# Fitting an Antibody to a Helix-Turn-Helix Regulator

The starting design was an antibody Fv set against a helix and neighbouring loops of its target, a helix-turn-helix transcriptional regulator from Coprobacillaceae.

Target sequence: MSSKKLPLITLRKTRLKNNLRQKDIAYVLGCTTQYYSQLERGINVLSYDYATRLALMFNTTPDELFFEEYKKVYIKM

Starting design: VH: QVQLKESGPGLVAPSQSLSITCTVSGLSDDPYVDNWVRQPPGKGLEWLGMIASFGYAQYNSTLKSRLSISKDNSKSQIFLKMNSLQTIDDARYYCVRVTLDTGVFEYWGQGTLVTVSA VL: QAVVTQESALTTSPGETVTLTCRSSTGAVTESNYANWVQEKPDHLFTGLIGATSNRAPGVPARFSGSLIGDKAALTITGAQTEDEAIYFCALLLSGVWVFGGGTKLTVL

Folding the sequences together gives this model.
């Protein structure tokens, strides 16, 4: 599960575009800053629950926020 | 330096809607989350919901169907709307700013008393 | 529906150390619950003391400290003073929503 990192680049870019720190997202999400950082860096597995909550947080969809990164695992691009 | 002030109707008829405005003044450098909290007479605090500086809102799960929180950043105002008021909604209603650097419910308004009366 | 539980009342004396606790019905309190402590004095004077378990708000006296003790959040007043007589509320962030405890009335005699 965590043996392969999948950095969530679109999530990171979206957070930075909104001038938000990782601790700010973690607070609103109700997790530790470390846990959120590990999600962004692809160390922890992103659950669909967190994917949905983050997408709502940024007024977008899980597909727009995460699909391009996950697609790279299955489709050589 | 940050100050919050609630403005509400005072008296509301049963089954009608409540609208309260929180006006924020003072300079703030820190990211924040604004909250609505109420205190019924002689009772403790009840969190109603929040709105983050970037617009994301979250609500008390038992009250969610009756609540709406929104904001107007250009006027530094946060709005609470609650539908279908009954006497159990009698309370002093507060807006509260959490500064995300400390995470403290740091800045409280004076509160506005709302009474539901026929 | 989650419940946050606090002692209903505690009595202490000036100069003593007293600890207030905050328990969640959903499980052990951790750093992800962002435990908060708020003081209420007459008339409706609310002061935020502690957030994110242990972060003291600016201007809050150093005698107030927050921690996790066992499965609970705790507020410790080291060297209680008569002006610390108040109601103390804790709040926990549980699954993205805040839940307040019922409050602890602290008496300082």
């Amino acid at each position: 599960m965590s043996s392969k990192k999948l950095p969530l680049i679109t999530l990171r870019k979206t957070r930075l575009k909104n001038n938000l720190r990782q601790k700010d997202i973690a607070y609103v999400l109700g997790c530790t800053t470390q846990y959120y950082s590990q999600l962004e860096r692809g160390i922890n597995v992103l659950s669909y629950d967190y994917a949905t909550r983050l997408a709502l947080m940024f007024n977008t969809t899980p597909d727009e926020l995460f699909f391009e990164e996950y697609k790279k695992v299955y489709i050589k691009m | 330096q940050v100050q919050l002030k609630e403005s509400g109707p005072g008296l509301v008829a049963p089954s009608q809607s409540l609208s309260i405005t929180c006006t924020v003044s003072g300079l703030s450098d820190d990211p924040y989350v604004d909250n609505w909290v109420r205190q019924p007479p002689g009772k403790g605090l009840e969190w109603l919901g929040m709105i983050a500086s970037f617009g994301y809102a979250q609500y008390n799960s038992t009250l969610k169907s009756r609540l709406s929180i929104s904001k107007d950043n250009s006027k530094s105002q946060i709005f609470l709307k609650m539908n279908s008021l009954q006497t159990i909604d009698d309370a002093r209603y507060y807006c509260v700013r959490v500064t995300l650097d400390t995470g403290v419910f740091e800045y409280w308004g004076q509160g506005t008393l709302v009474t539901v009366s026929a | 529906q989650a419940v946050v539980t606090q002692e209903s009342a505690l009595t202490t004396s000036p100069g003593e150390t007293v600890t207030l606790t905050c328990r969640s019905s959903t499980g052990a309190v951790t750093e992800s619950n962002y435990a908060n402590w708020v003081q209420e004095k007459p008339d409706h004077l609310f002061t935020g003391l502690i957030g994110a378990t242990s972060n003291r708000a600016p201007g809050v006296p150093a005698r107030f400290s927050g921690s996790l003790i066992g499965d609970k959040a705790a507020l410790t007043i080291t060297g209680a003073q008569t002006e610390d007589e108040a109601i103390y509320f804790c709040a926990l962030l549980l699954s993205g929503v805040w839940v307040f405890g019922g409050g602890t009335k602290l008496t300082v005699l």

Residues marked HC or LC belong to the binder's heavy or light chain, numbered sequentially along each; unmarked residues belong to the target. No design was made or assayed, and all structures and outcomes were computed.

The helical residue Tyr27 lay among HC Val33, HC Val98, HC Leu100, LC Tyr34 and LC Trp98. In CDR-H2, HC Phe54 and HC Tyr56 covered a hydrophobic patch formed by Leu20, Val28, Leu56 and Met57. HC Pro31 and HC Asp101 met a polar edge around Arg21, Lys23 and Asp24, while the light chain reached the loop at Gly30 and Cys31.

Each trial altered the best design so far, called the reference. Changes carried forward only when their variant became the new reference.

## Around Tyr27

Trial 1 combined HC Val98→Thr with LC Trp98→His, a pair predicted to strengthen the interaction. In CDR-L3, the tryptophan had packed against Tyr27, whereas the smaller histidine hydrogen-bonded to it. The threonine in CDR-H3 only grazed the ring that valine had rested on. A polar partner plausibly suited the tyrosine's hydroxyl, and the variant became the reference.

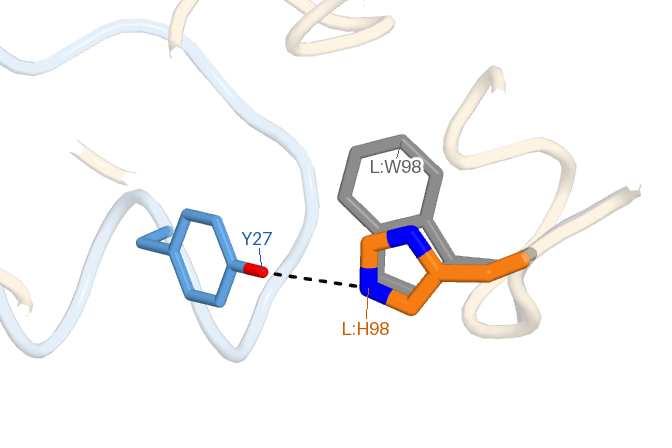
LC Trp98→His beside Tyr27, with the old side chain gray, the new one orange and the target's residues blue. These views use one predicted model apiece and draw its polar contacts as dashes; the text goes by what most predictions agree on, which may be fewer bonds.

Trial 2 made HC Pro31→Thr, HC Thr98→Met and LC Tyr34→Val, and one would expect this variant to bind far more weakly than the reference. No reliable pose emerged, so its contacts could not be read. Valine could hardly have replaced the CDR-L1 tyrosine, which had spanned Tyr27 and Gly30 and hydrogen-bonded to the Cys31 backbone, but the other changes may also have contributed.

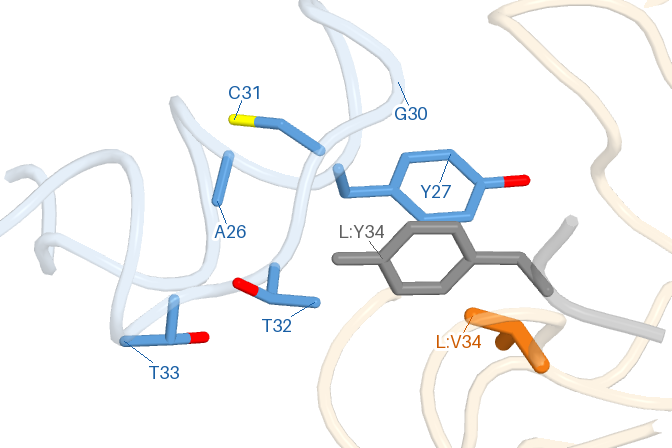
LC Tyr34→Val with Ala26, Tyr27 and the stretch from Gly30 to Thr33.

With HC Val33→Ile and HC Gly103→Ile in trial 3, the binder was expected to bind more tightly. The old residues, in CDR-H1 and CDR-H3, had only skimmed Tyr27 in the reference. Both isoleucines packed against it, as LC His98 now did too, suggesting that the added bulk filled space around the ring. This became the reference.

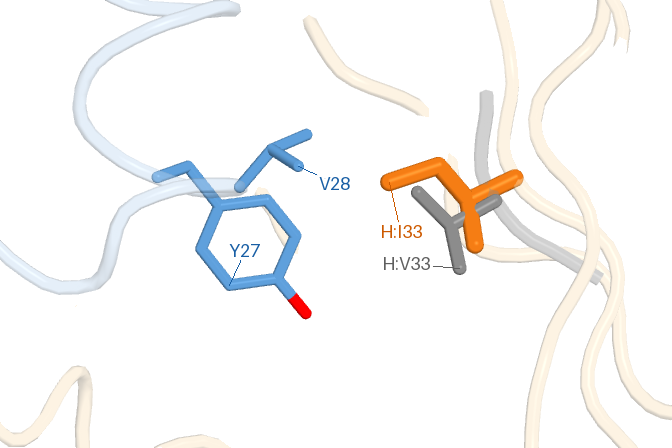
HC Val33→Ile with Tyr27 and Val28.

Trial 4 introduced HC Asp29→Leu, HC Ile33→His and LC His98→Tyr, and predicted affinity stood far below that of the reference. Both new rings still engaged Tyr27, while the leucine gave up a faint contact with Asn19. Elsewhere, HC Leu100 and HC Asp101 lost their backbone hydrogen bonds to Lys23. Larger rings near Tyr27 may have displaced CDR-H3.

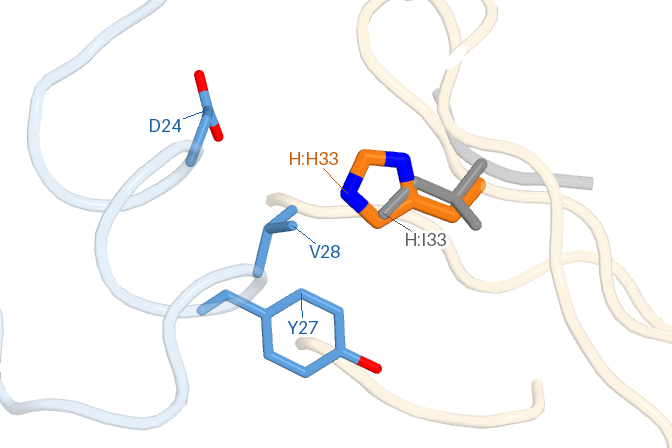
HC Ile33→His with Asp24, Tyr27 and Val28.

## The polar edge and its neighbours

In trial 5, HC Pro31→Arg, HC Asp101→Asn and HC Ile103→Thr together enhanced predicted affinity. Where the CDR-H1 proline had simply rested on Leu20, arginine formed a salt bridge with Asp24 and hydrogen-bonded to the side chain and backbone of Asn19. These bonds probably outweighed its closeness to the like-charged Arg21. HC Asn101 exchanged the salt bridge with Arg21 for a hydrogen bond, and HC Thr103 stayed against Tyr27, now joined by HC Thr98. The variant became the reference.

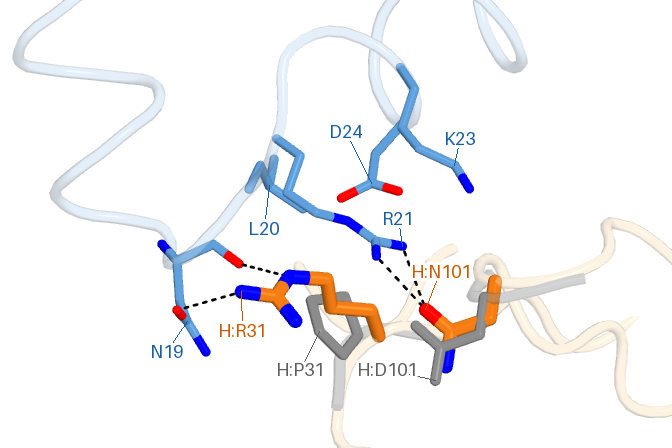
HC Pro31→Arg and HC Asp101→Asn with Asn19, Leu20, Arg21, Lys23 and Asp24.

The main effect of trial 6, HC Phe54→Ser with HC Thr103→Ser, was a much weaker modelled interaction. HC Ser103 still touched Tyr27, but HC Ser54 replaced packing on Leu20 and Met57 with a hydrogen bond to the Met57 backbone. That bond was probably poor compensation for uncovering hydrophobic side chains.

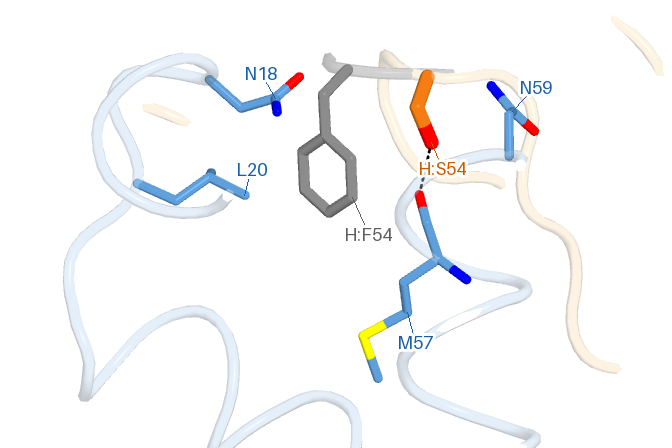
HC Phe54→Ser with Asn18, Leu20, Met57 and Asn59.

The variant in trial 7, carrying HC Arg31→Trp and HC Thr98→Val, would be expected to bind far more weakly than the reference. Tryptophan covered the polar edge and kept the bond to the Asn19 backbone, but lost the bond to its side chain and the salt bridge with Asp24. The valine made only slight contact with Tyr27. Bulk apparently could not stand in for charge pairing, although the two changes were not separated.

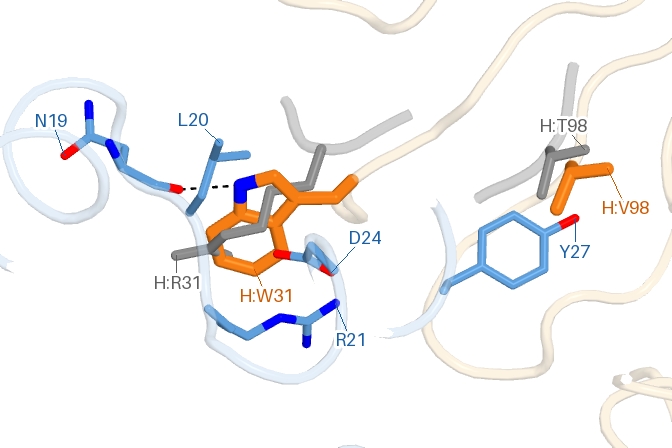
HC Arg31→Trp and HC Thr98→Val with Asn19, Leu20, Arg21, Asp24 and Tyr27.

With HC Leu100→Lys, HC Asn101→Gln and HC Thr103→Tyr, all in CDR-H3, the trial 8 binder was expected to bind much less tightly. Lysine gained a salt bridge with Asp24 but gave up the leucine's packing on Asp24 and Tyr27. Glutamine lost the asparagine's bonds to Arg21 and Lys23, though the tyrosine reached the Lys23 backbone. The longer side chains seemed to cost more in fit than their new bonds returned.

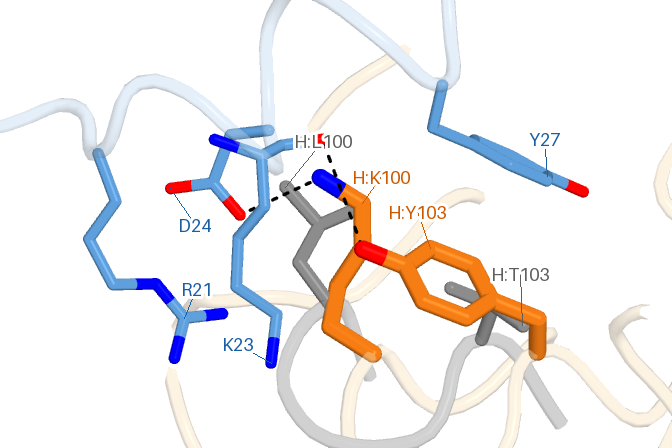
HC Leu100→Lys and HC Thr103→Tyr with Arg21, Lys23, Asp24 and Tyr27.

## The Cys31 loop and the hydrophobic patch

After LC Tyr34→Trp and LC Leu93→Gly in trial 9, predicted affinity stood about level with that of the reference, which was retained. Tryptophan packed on Ala26 and Tyr27 and preserved the hydrogen bond to the Cys31 backbone, presumably through its ring NH. Glycine gave up the leucine's contact with Gly30. Either both changes were tolerated or their effects cancelled.

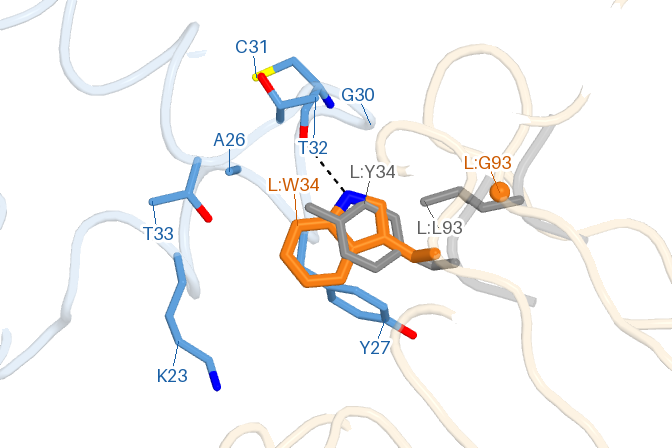
LC Tyr34→Trp and LC Leu93→Gly with Lys23, Ala26, Tyr27 and Gly30 to Thr33.

In trial 10, HC Ile33→Val with HC Tyr56→Glu sharply reduced predicted affinity. The tyrosine had lain across Val28, Leu56 and Met57, whereas glutamate merely brushed Leu56 and Asn59. The valine loosened the packing on Tyr27. Both changes removed nonpolar contact, and a carboxylate was probably ill suited to the hydrophobic patch.

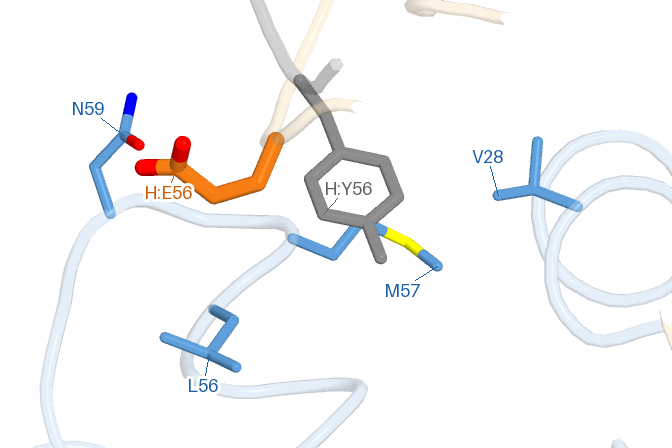
HC Tyr56→Glu with Val28, Leu56, Met57 and Asn59.

Trial 11 paired HC Asp30→Gly with LC Tyr34→Phe, which greatly weakened the computed interaction. Phenylalanine packed broadly but lacked a hydroxyl to bond to the Cys31 backbone. Glycine lost the aspartate's hydrogen bond to Asn19, and neighbouring HC Arg31 also let go of that residue. Polar anchors thus disappeared on both sides of the site, and either loss could have mattered.

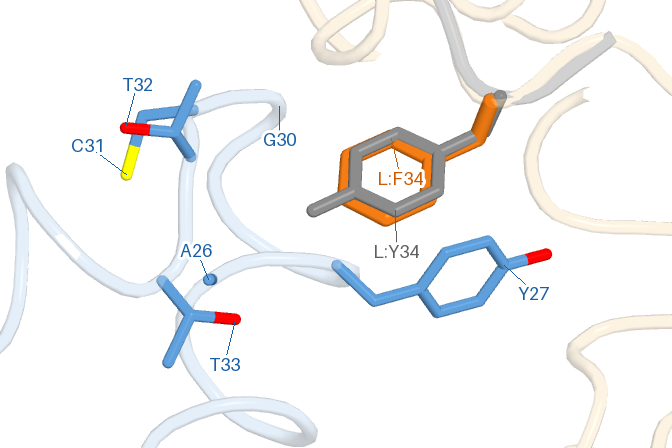
LC Tyr34→Phe with Ala26, Tyr27 and Gly30 to Thr33.

Given HC Ile33→Pro and LC Tyr34→Ile in trial 12, one would expect far weaker binding than the reference showed. Proline still met Tyr27, but LC Ile34 had no lasting contact with the target. The pose shifted, adding heavy-chain contacts at Tyr27 and Val28 while HC Asn101 lost Arg21 and Lys23. The missing aromatic anchor may have allowed this movement, or proline may have reshaped CDR-H1.

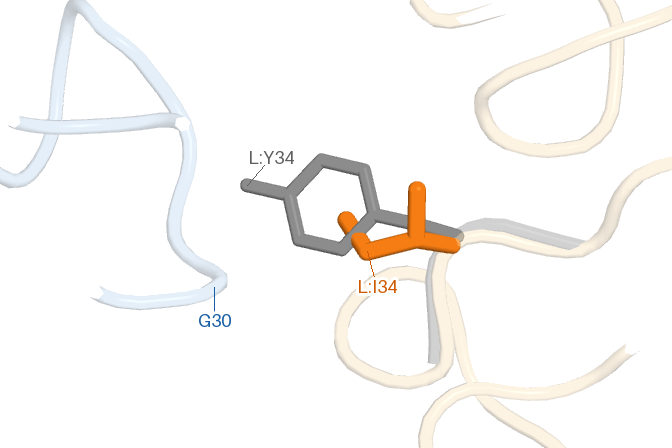
LC Tyr34→Ile with Gly30, the old binder laid onto the new pose.

With HC Phe54→Tyr and LC Ser32→Asn, the trial 13 binder was expected to bind less tightly. Tyrosine kept the packing on Leu20 and Met57, while asparagine stayed against Cys31 and added a hydrogen bond to the Thr32 backbone. The contacts did not explain the decline.

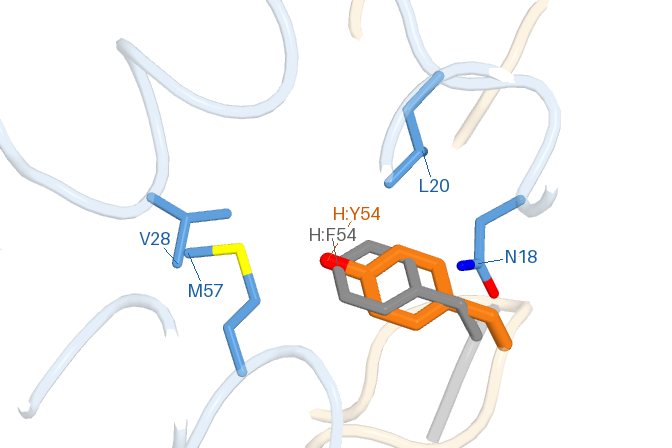
HC Phe54→Tyr with Asn18, Leu20, Val28 and Met57.

Trial 14 made HC Tyr56→Leu, LC Ser32→Thr and LC Tyr34→Trp, and predicted affinity stood far below that of the reference. The threonine still touched Cys31, and the tryptophan made the same contacts as in trial 9. Leucine, however, reached only Met57, leaving Val28 and Leu56. It was the likeliest cause, being hydrophobic but apparently too short to span the patch.

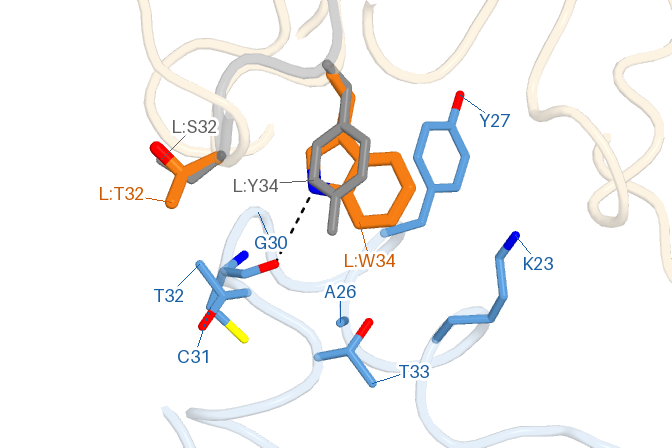
LC Tyr34→Trp and LC Ser32→Thr with Lys23, Ala26, Tyr27 and Gly30 to Thr33.

In trial 15, HC Tyr56→Arg and HC Asn101→Lys greatly reduced predicted affinity. Arginine retained only the tyrosine's contact with Leu56. Lysine lost the asparagine's hydrogen bonds and brought a positive charge near Arg21 and Lys23. Neither surface seemed to suit a long cationic side chain.

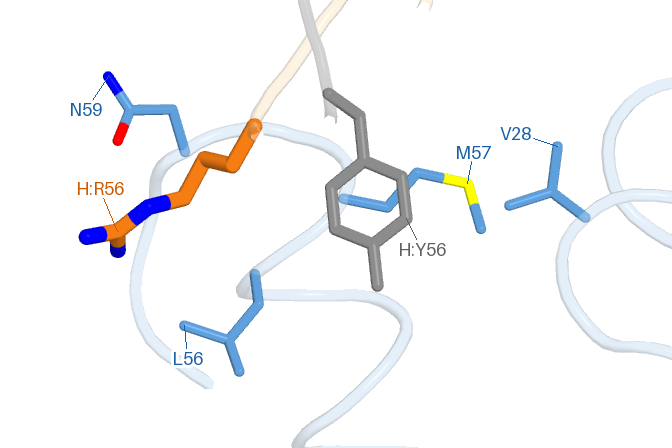
HC Tyr56→Arg with Val28, Leu56, Met57 and Asn59.

Trial 16 joined HC Arg31→Ile to HC Tyr56→Leu, and the modelled interaction weakened greatly. Isoleucine rested on Asn19 and Leu20 without the arginine's hydrogen bonds or salt bridge, and leucine again reached only Met57. Both the polar edge and the hydrophobic patch had lost contacts, so neither change could be blamed alone.

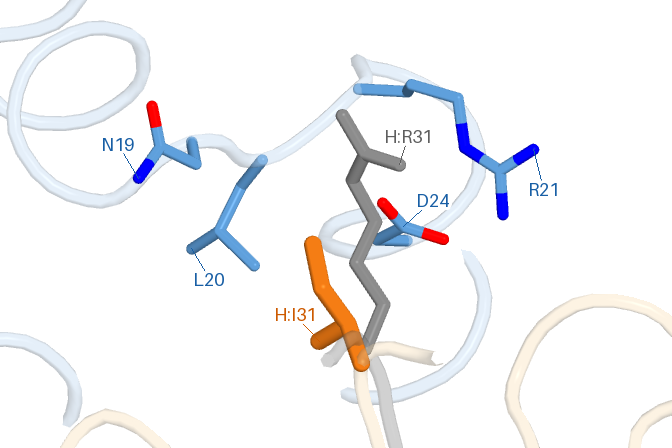
HC Arg31→Ile with Asn19, Leu20, Arg21 and Asp24.

## The interface as a whole

The best design was the reference established in trial 5. It differed from the start by HC Arg31, HC Ile33, HC Thr98, HC Asn101, HC Thr103 and LC His98. Its interface was modelled with confidence, and its predicted binding was far stronger than that of the starting design.

Final design: VH: QVQLKESGPGLVAPSQSLSITCTVSGLSDDRYIDNWVRQPPGKGLEWLGMIASFGYAQYNSTLKSRLSISKDNSKSQIFLKMNSLQTIDDARYYCVRTTLNTTVFEYWGQGTLVTVSA VL: QAVVTQESALTTSPGETVTLTCRSSTGAVTESNYANWVQEKPDHLFTGLIGATSNRAPGVPARFSGSLIGDKAALTITGAQTEDEAIYFCALLLSGVHVFGGGTKLTVL

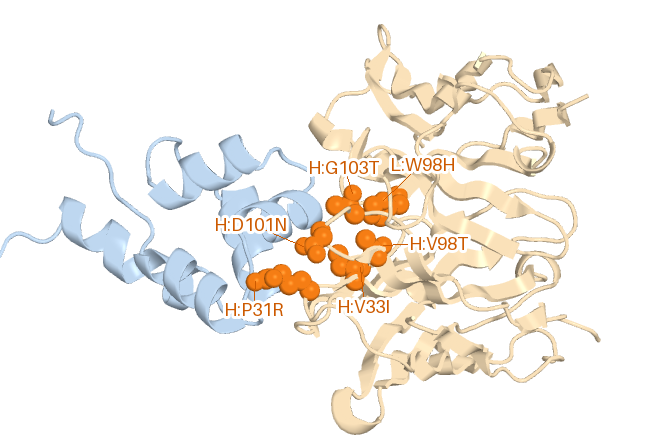
The final complex, with the target pale blue, the binder pale orange and side chains that differ from the start as orange spheres.

Because changes always came in groups, the preferences at single positions remained inferences. Around Tyr27, the predictions favored close packing by medium-sized side chains, namely HC Ile33, HC Thr98, HC Leu100 and HC Thr103, with a hydrogen bond from LC His98. At LC position 34 they favored an aromatic residue able to donate a hydrogen bond to the Cys31 backbone, either tyrosine or possibly tryptophan.

On the hydrophobic patch, they favored the broad rings of HC Phe54 and HC Tyr56. At the polar edge, they favored HC Arg31 reaching Asp24 and Asn19, with HC Asp30 beside it and the short HC Asn101 meeting Arg21 and Lys23. They weighed against small or charged replacements on the patch, aliphatic residues at LC position 34, longer side chains in CDR-H3, and any new polar bond bought at the expense of established packing.